# Design review: a minibinder against a Bacillota glyoxalase-family protein

The target is a Bacillota protein of the glyoxalase/bleomycin resistance/dioxygenase superfamily, possibly a single domain of it. The binder is a 75-residue minibinder. However plausible they look, the structures and binding effects described here are all computed, not measured.

Target sequence: MKGYDNFFLPVGDLKQAGYYYGQMLGLDVKFDFSAKGMLAYRIGREEPAVILKDTSHFPIAQPAIWFLVDDARRKYNELREKGVAFNSEPFAIATGTAVEFEDPFGNRLGITDYIKR

Starting design: SNHISKDTSIELFIIEFMRYIRELKKYISPKEIKKLFDEFEEVLDMVIAAPGDTSPIQDKFNNKLDKKLQKAKAQ

Modelled complex:
Amino acid sequence: MKGYDNFFLPVGDLKQAGYYYGQMLGLDVKFDFSAKGMLAYRIGREEPAVILKDTSHFPIAQPAIWFLVDDARRKYNELREKGVAFNSEPFAIATGTAVEFEDPFGNRLGITDYIKR
Amino acid sequence: SNHISKDTSIELFIIEFMRYIRELKKYISPKEIKKLFDEFEEVLDMVIAAPGDTSPIQDKFNNKLDKKLQKAKAQ
């Protein structure tokens, strides 16, 4: 793993979550799409954000961690050989390659890169 | 793809947008960046509300951003 891409966390109430993350934790807003059910907080000067998803807009939302890797296809193959079960083969996105999986405890994970295929 | 939930698709759409914004910030003004955020929010609303496959809507917007970035790099 090279680093993080972004963190997605479900919340039951964006107003209360905004108070918690903004006022109590003291994080700065990175972007505010709260009318569409998403509110993002900056983590210092790092590119990754904590992106809150309102369960009123995303009722099945679960926590997700997206990792940045140098090569998502290569990492996929390496992890599969170690017994990691992925939800699919890697697939193209506009800016690279992505693939999603779950850890043995049911937490959502993803890997993505910048290699267009 | 049948393998990608709508939640995953929206998450990746945001990841893609922020990747384009990070690059575009090197070339265009904060005012232009704000305009792109406003446009993305409108498209995001359509994606969230739409039934079925939203790939055509997302692809159209991503192609616009990619063209804007390539044009900015050429100048």

## How the starting design sits

The binder has three helices, and the first lies across the target's strands. On this helix, Thr8 and Glu11 make polar contacts around the target's Arg108, while Leu12 and Ile15 rest against the target's Trp66. Farther along, binder residues Glu16, Arg19 and Tyr20 gather around the target loop carrying Ala94 and Thr95. Helix 2 covers the target's Phe31, Phe33 and Lys36, and helix 3 reaches its Ala94 and Lys116.

Each variant makes one or more changes to the binder and is compared with the working design, meaning the best design up to that point.

## Helix 1's polar contacts and the face of helix 2

The first variant is E11D. The binder's Glu11 forms salt bridges with the target's Lys53 and Arg108, hydrogen-bonds to its Trp66 and lies against its Phe8. The change is predicted to be neutral and is not kept. Aspartate, one carbon shorter, still reaches Phe8 and Lys53 but loses Arg108 and Trp66, which suggests that those longer-range contacts are dispensable.

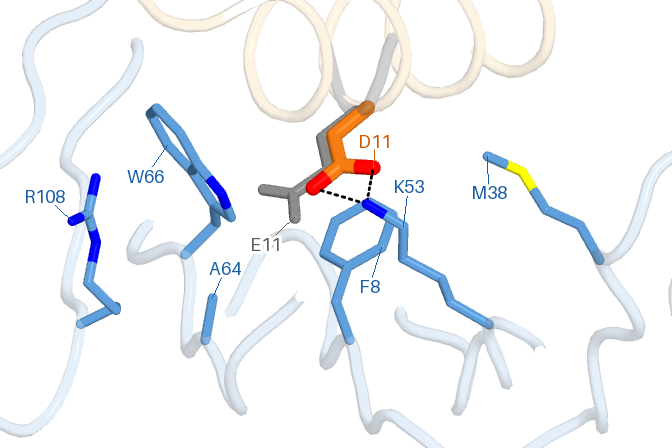
E11D near the target's Phe8, Lys53, Trp66 and Arg108, with the old side chain gray, the new one orange and target residues blue. The close-ups each come from a single predicted structure, whose polar contacts are dashed; the discussion ignores those that don't recur across predictions.

I48P replaces a helix 2 isoleucine that leans on the target's Lys36 and Phe58. Predicted affinity increases, and this becomes the working design. Proline makes no lasting contact itself, but the binder's Glu41 and Glu42 gain backbone hydrogen bonds with Lys36. Since proline tends to bend or end a helix, the benefit may come from a local adjustment of helix 2.

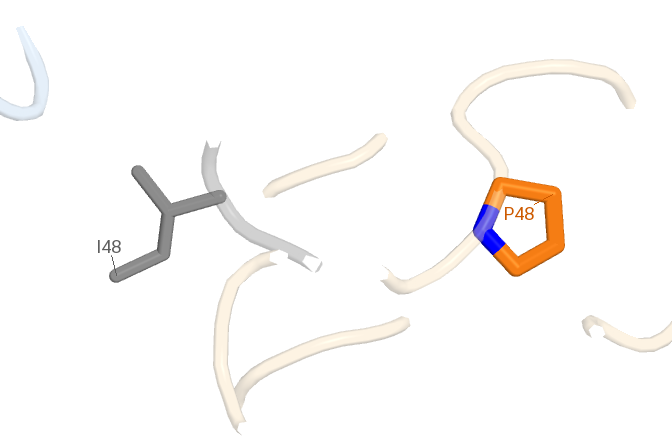
I48P, with the old binder laid onto the new pose and no target residue near enough to draw.

T8W enlarges a threonine that touches the target's Trp66 and hydrogen-bonds to its Glu100 and Arg108. This variant comes out behind in the prediction. Tryptophan lies against all of these and the target's Leu109, but the hydrogen bonds are gone. The added surface apparently does not repay the loss of a hydroxyl between charged groups.

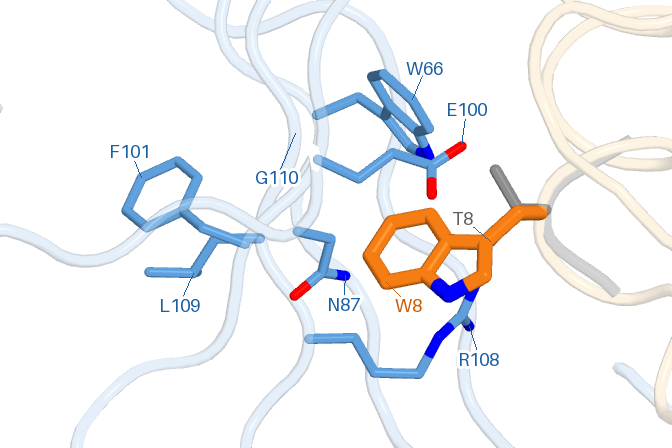
T8W among the target's Trp66, Glu100, Arg108 and Leu109.

F17M, F40Q and D45L come together. The binder's Phe17 grazes the target's Phe33, its Phe40 rests on that same ring, and its Asp45 pairs with the target's Lys36. Predicted affinity decreases sharply. Met17 stays marginal, Gln40 leaves Phe33, and Leu45 trades the salt bridge for a backbone hydrogen bond and contact with the target's Ala35. Lost aromatic packing and lost charge pairing are both plausible causes.

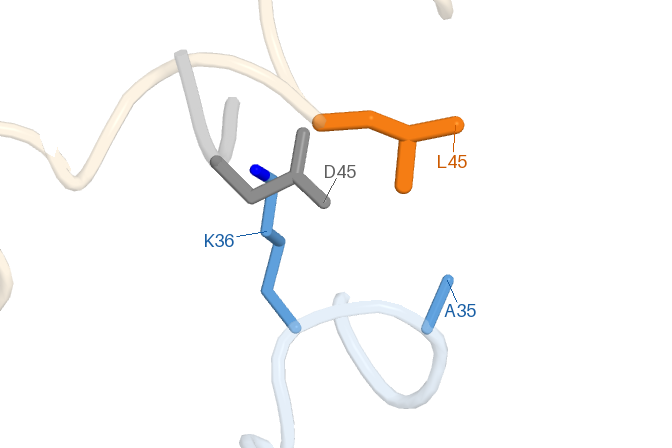
D45L beside the target's Ala35 and Lys36, with the old binder laid onto the new pose.

E41K and D66S replace two acidic residues. Glu41 touches the target's Phe33 and shares a backbone hydrogen bond with its Lys36, while Asp66 now only brushes the target's Lys116. The pair is predicted to be deleterious. Lys41 contacts Phe33 and Lys36, but the backbone bonds from binder positions 41 and 42 disappear, and Ser66 has no stable partner. A positive charge beside Lys36 may also be unfavorable.

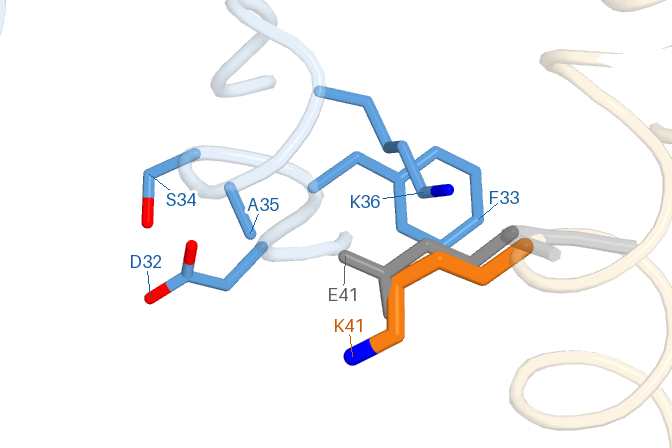
E41K beside the target's Asp32, Phe33 and Lys36.

T8D puts a carboxylate in place of the threonine that links the target's Glu100 and Arg108. Predicted affinity decreases. Asp8 gains a salt bridge to Arg108, but both it and the binder's Glu11 now sit close to the negative Glu100. Threonine probably suits this spot because a neutral hydroxyl can bond to either charge without repelling the other.

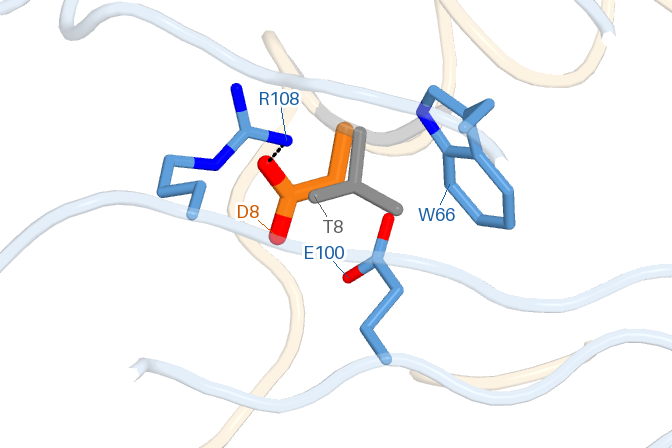
T8D with the target's Trp66, Glu100 and Arg108.

The next variant combines E11D, F37Y and D66E. The binder's Glu11 bridges the target's Lys53 and Arg108, its Phe37 meets the target's Phe31 and Phe33, and its Asp66 skims the target's Lys116. The combination comes out about level in the prediction and is set aside. Asp11 again gives up Arg108, Tyr37 preserves the aromatic packing, and the longer Glu66 forms a salt bridge with Lys116. These conservative changes may each matter little, or may offset one another.

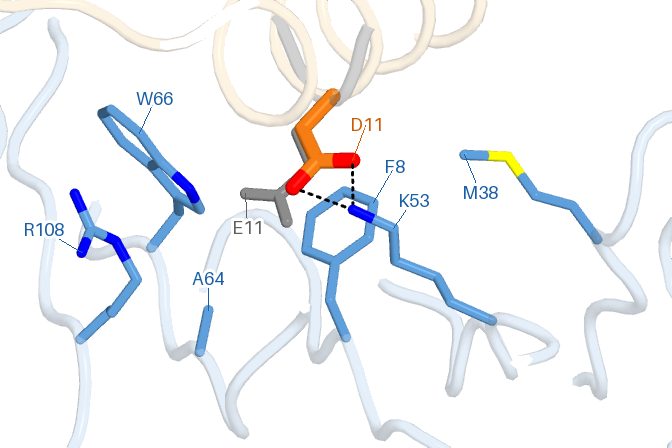
E11D surrounded by the target's Phe8, Lys53, Trp66 and Arg108.

## The target's Phe31 and its Ala94 loop

F17G, M18Y and E42F span two helices. On the binder, Phe17 lies at the fringe of the target's Phe33, Met18 covers the target's Lys30 and Phe31, and Glu42 has a backbone hydrogen bond with the target's Lys36. The set is predicted to be severely damaging. Tyr18 keeps only Lys30, and neither Gly17 nor Phe42 holds a contact. Uncovering Phe31 may contribute, and glycine may destabilize helix 1, but the effects cannot be separated.

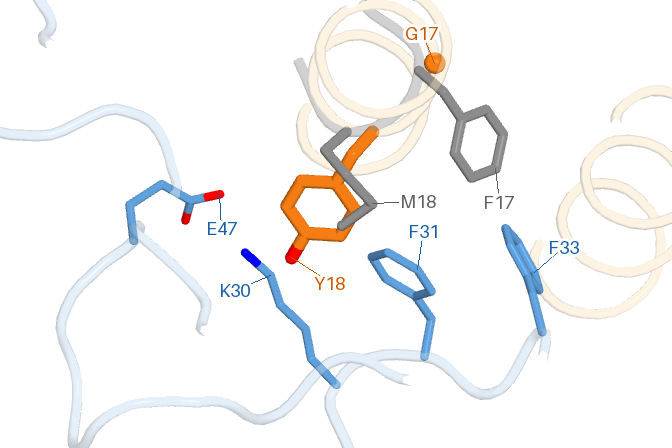
M18Y and F17G near the target's Lys30, Phe31, Phe33 and Glu47.

N62T alters a helix 3 asparagine that rests on the target's Ala94. Predicted affinity is essentially unchanged, so the working design stands. Threonine makes the same contact, suggesting that the amide is not needed.

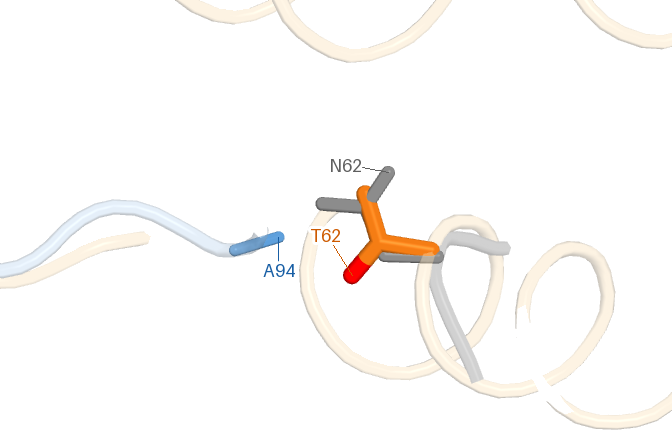
N62T next to the target's Ala94.

N62L and D66W change that same neighbor of Ala94, along with the aspartate at the edge of the target's Lys116. They are predicted to be tolerated, without a gain, and are not carried forward. Leu62 still touches Ala94, while the binder's new Trp66 finds no consistent partner. This part of helix 3 seems to contribute little specific recognition.

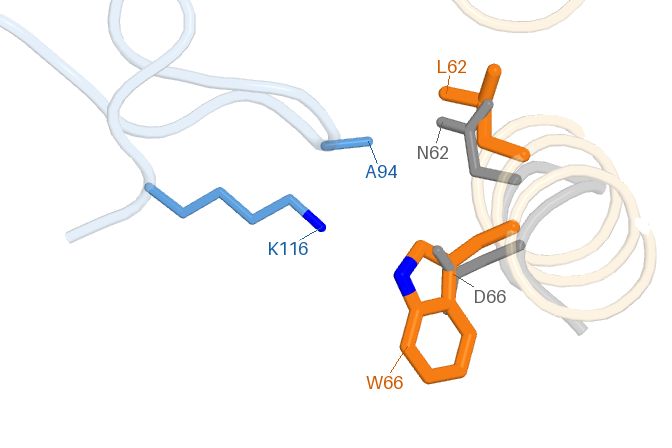
N62L and D66W with the target's Ala94 and Lys116.

E16D and M18L both lie on helix 1. Glu16 sits against the target's Ile93 and bonds to the backbone of its Ala94, and Met18 touches the target's Lys30 and Phe31. The variant comes out ahead in the prediction, and both changes join I48P in the working design. Asp16 keeps the old contacts and adds hydrogen bonds to the backbone and side chain of the target's Thr95, while Leu18 retains Phe31. The shorter acid appears to fit the loop more closely, although leucine, which favors helices, may share the credit.

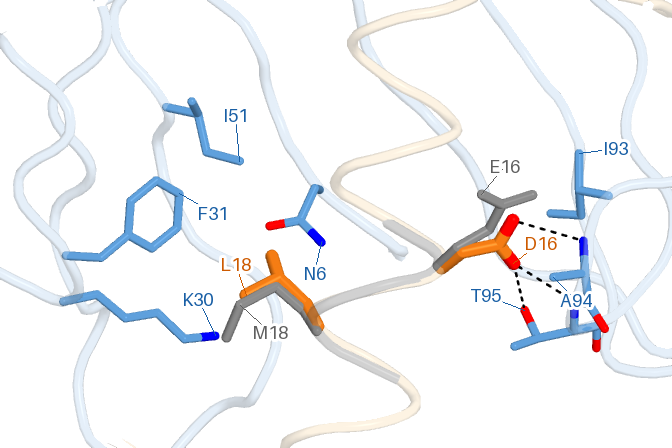
E16D and M18L with the target's Phe31, Ile93, Ala94 and Thr95.

## Around the target's Lys53 and Asp5

E11N removes the charge from the glutamate that pairs with the target's Lys53 and Arg108. The predicted effect is neutral, and Glu11 stays. Asparagine lies against the target's Phe8 and hydrogen-bonds to Lys53, while the binder's Asp7 picks up contacts with the target loop from Ile60 to Gln62. A polar group that reaches Lys53 may be enough here, perhaps helped by that compensation.

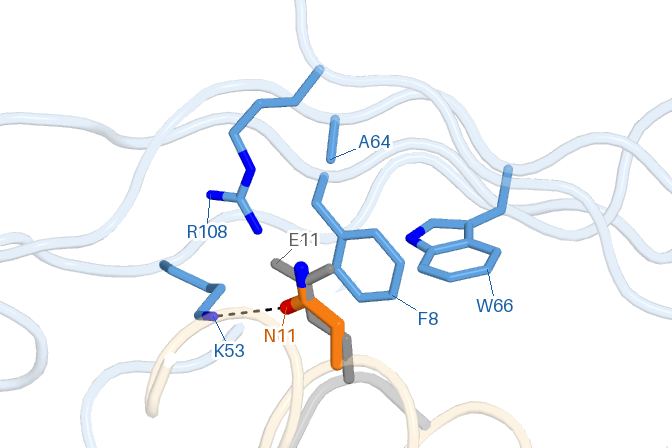
E11N among the target's Phe8, Lys53, Trp66 and Arg108.

R19Q replaces an arginine that forms a salt bridge with the target's Asp5, lies against its Tyr114, and hydrogen-bonds to its Thr95, Thr112 and Asp113 backbone. The change is predicted to be deleterious. Glutamine preserves all of this except the salt bridge, which points to the charge pair as the likely loss. The binder's Arg22 also gives up a hydrogen bond to Tyr114.

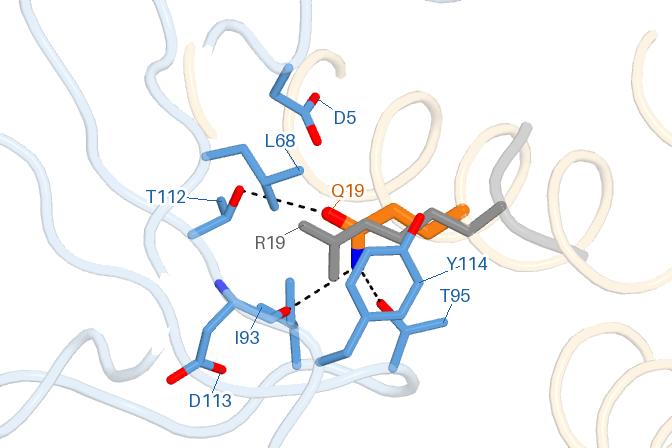
R19Q with the target's Asp5, Thr95, Thr112, Asp113 and Tyr114.

D7Q, D45G and P48I are made together. The binder's Asp7 and Asp45 form salt bridges with the target's Lys53 and Lys36 respectively, and its Pro48 has no regular partner. The combination is predicted to be advantageous and becomes the working design. Gln7 hydrogen-bonds to Lys53 and to the side chain and backbone of the target's Gln62, and also touches its Arg108. Gly45 hardly reaches Lys36, while the restored Ile48 again meets Lys36 and the target's Phe58.

The wider network around Gln7 is an attractive explanation, since isoleucine earlier trailed proline at position 48 and the backbone bonds that came with proline are now lost. Position 48 may behave differently near Gly45, however, so no single change can be credited.

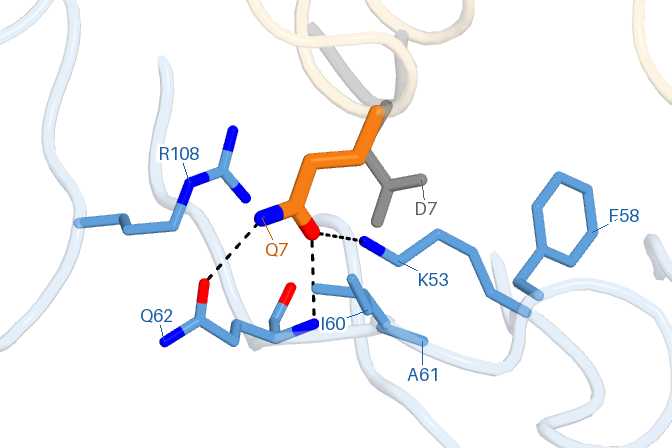
D7Q near the target's Lys53, Phe58, Gln62 and Arg108.

## The target's strands and their aromatic side chains

L12F and R19Y introduce two aromatic rings. Leu12 nestles among the target's Trp66, Phe91, Ile93 and Ala98, and Arg19 holds the polar network around the target's Asp5 and Thr112. This variant comes out far behind in the prediction. Phe12 keeps the leucine's partners, but the binder's Ile15 loses Trp66, possibly through crowding. Tyr19 still lies against the target's Thr95 and Tyr114 but makes neither the salt bridge nor the hydrogen bonds. Given R19Q, that loss probably explains at least part of the drop.

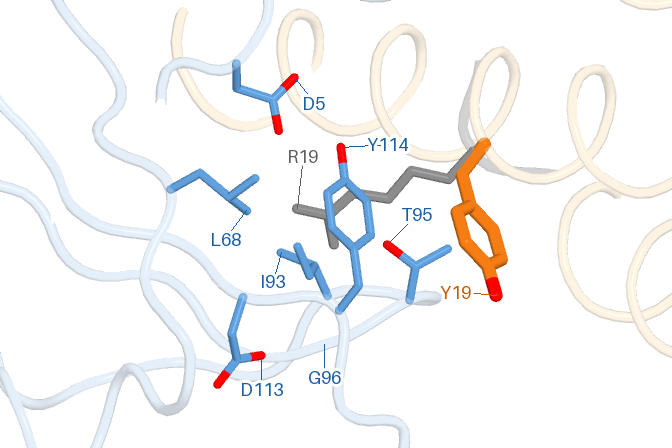
R19Y with the target's Asp5, Thr95, Asp113 and Tyr114.

L12Q, Y20I and F37P alter the same leucine, a tyrosine on the target's Ala94 and Thr95, and a phenylalanine on its Phe31 and Phe33. There is a large decrease in predicted affinity, and the binder shifts on the target. Of their former partners, Gln12 keeps only Ile93, Ile20 only Thr95 and Pro37 only Phe31. A polar amide on a hydrophobic patch and a proline within helix 2 could each unseat the binder.

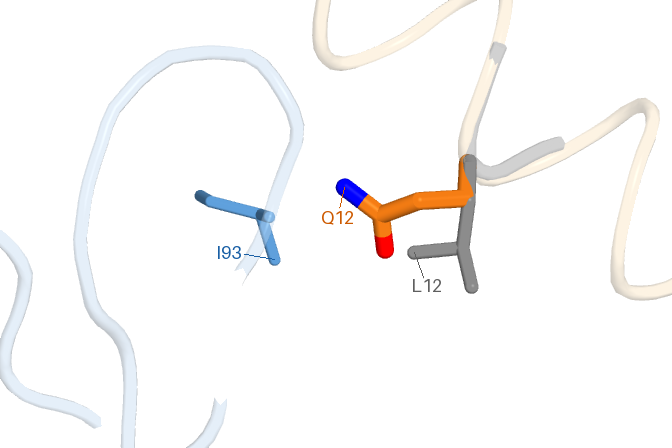
L12Q beside the target's Ile93, with the old binder laid onto the new pose.

T8R, E11G and E42D follow. The binder's Thr8 bonds to the target's Glu100 and Arg108, its Glu11 bonds to the target's Lys53, Trp66 and Arg108, and its Glu42 now has no steady partner. Together the changes are predicted to be strongly deleterious. Arg8 touches Glu100 but brings a positive charge close to Arg108, Gly11 scarcely reaches the target's Phe8, and Asp42 remains out of contact. The binder's Gln7 also loses its hydrogen bonds. Unlike aspartate or asparagine at position 11, glycine offers Lys53 nothing, so the likely cause is the breakdown of this whole polar cluster.

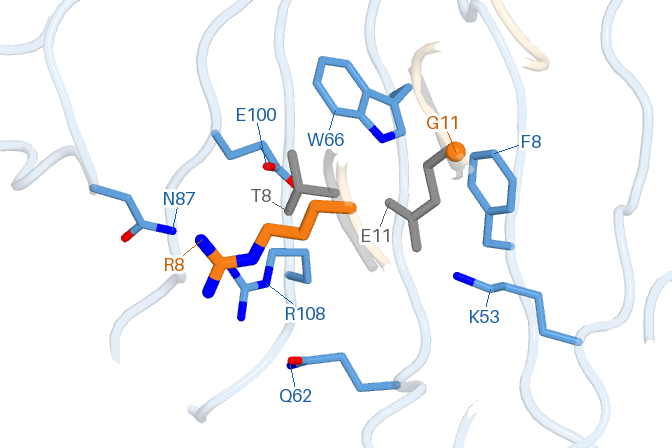
T8R and E11G among the target's Phe8, Lys53, Trp66, Glu100 and Arg108.

L18H, E41D and I48M replace a leucine on the target's Phe31, a glutamate on its Phe33 and Lys36, and an isoleucine on its Lys36 and Phe58. Predicted affinity decreases steeply. His18 leaves Phe31 for the target's Lys30, whereas Asp41 gains a salt bridge to Lys36 and Met48 adds contact with the target's His57. Position 18 is the leading suspect, because the variant containing M18Y also lost Phe31 there, but neither variant tests it alone.

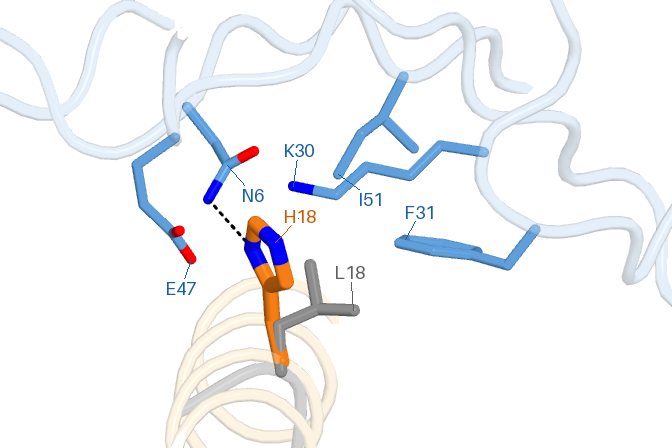
L18H near the target's Lys30, Phe31, Glu47 and Ile51.

## The whole interface

The best design overall is the one produced by D7Q, D45G and P48I. With position 48 back at isoleucine, it differs from the start by D7Q, E16D, M18L and D45G. It comes out far ahead of the start in the prediction, and its interface is modelled with confidence.

Final design: SNHISKQTSIELFIIDFLRYIRELKKYISPKEIKKLFDEFEEVLGMVIAAPGDTSPIQDKFNNKLDKKLQKAKAQ

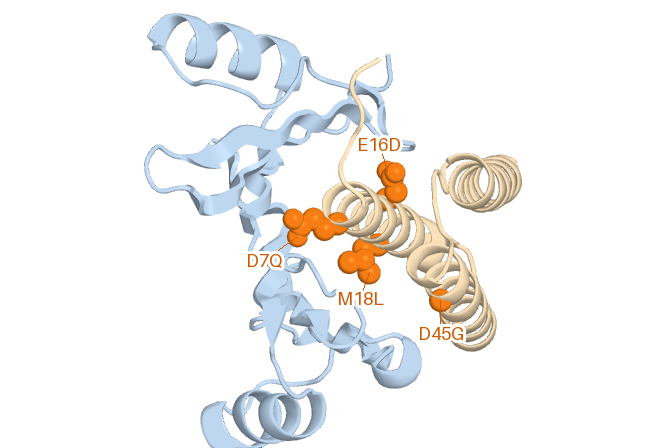
The final complex, with the target pale blue, the binder pale orange and the side chains that differ from the start as orange spheres.

The predictions favor an interface carried by helix 1. At its center they favor Leu12 and Ile15 against the hydrophobic surface around the target's Trp66. Toward one end, they prefer a small, neutral threonine at position 8, between the target's Glu100 and Arg108, and accept glutamate, aspartate or asparagine at 11, each reaching the target's Phe8 and Lys53. Toward the other, they prefer arginine at 19, paired with the target's Asp5. Glutamine at 7, aspartate at 16 and leucine at 18 are also favored, though only as parts of combined variants.

On helix 2, the better-predicted designs keep aromatic residues at 37 and 40 against the target's Phe31 and Phe33 patch. The choice at 45 and 48 is less settled, and positions 62 and 66 on helix 3 appear permissive.

The predictions most directly disfavor a bulky or acidic residue at binder position 8 and loss of the positive charge at 19. Combined variants also argue against arginine at 8, glycine at 11 or 17, a polar or larger residue at 12, a polar ring at 18, proline at 37 and lysine at 41.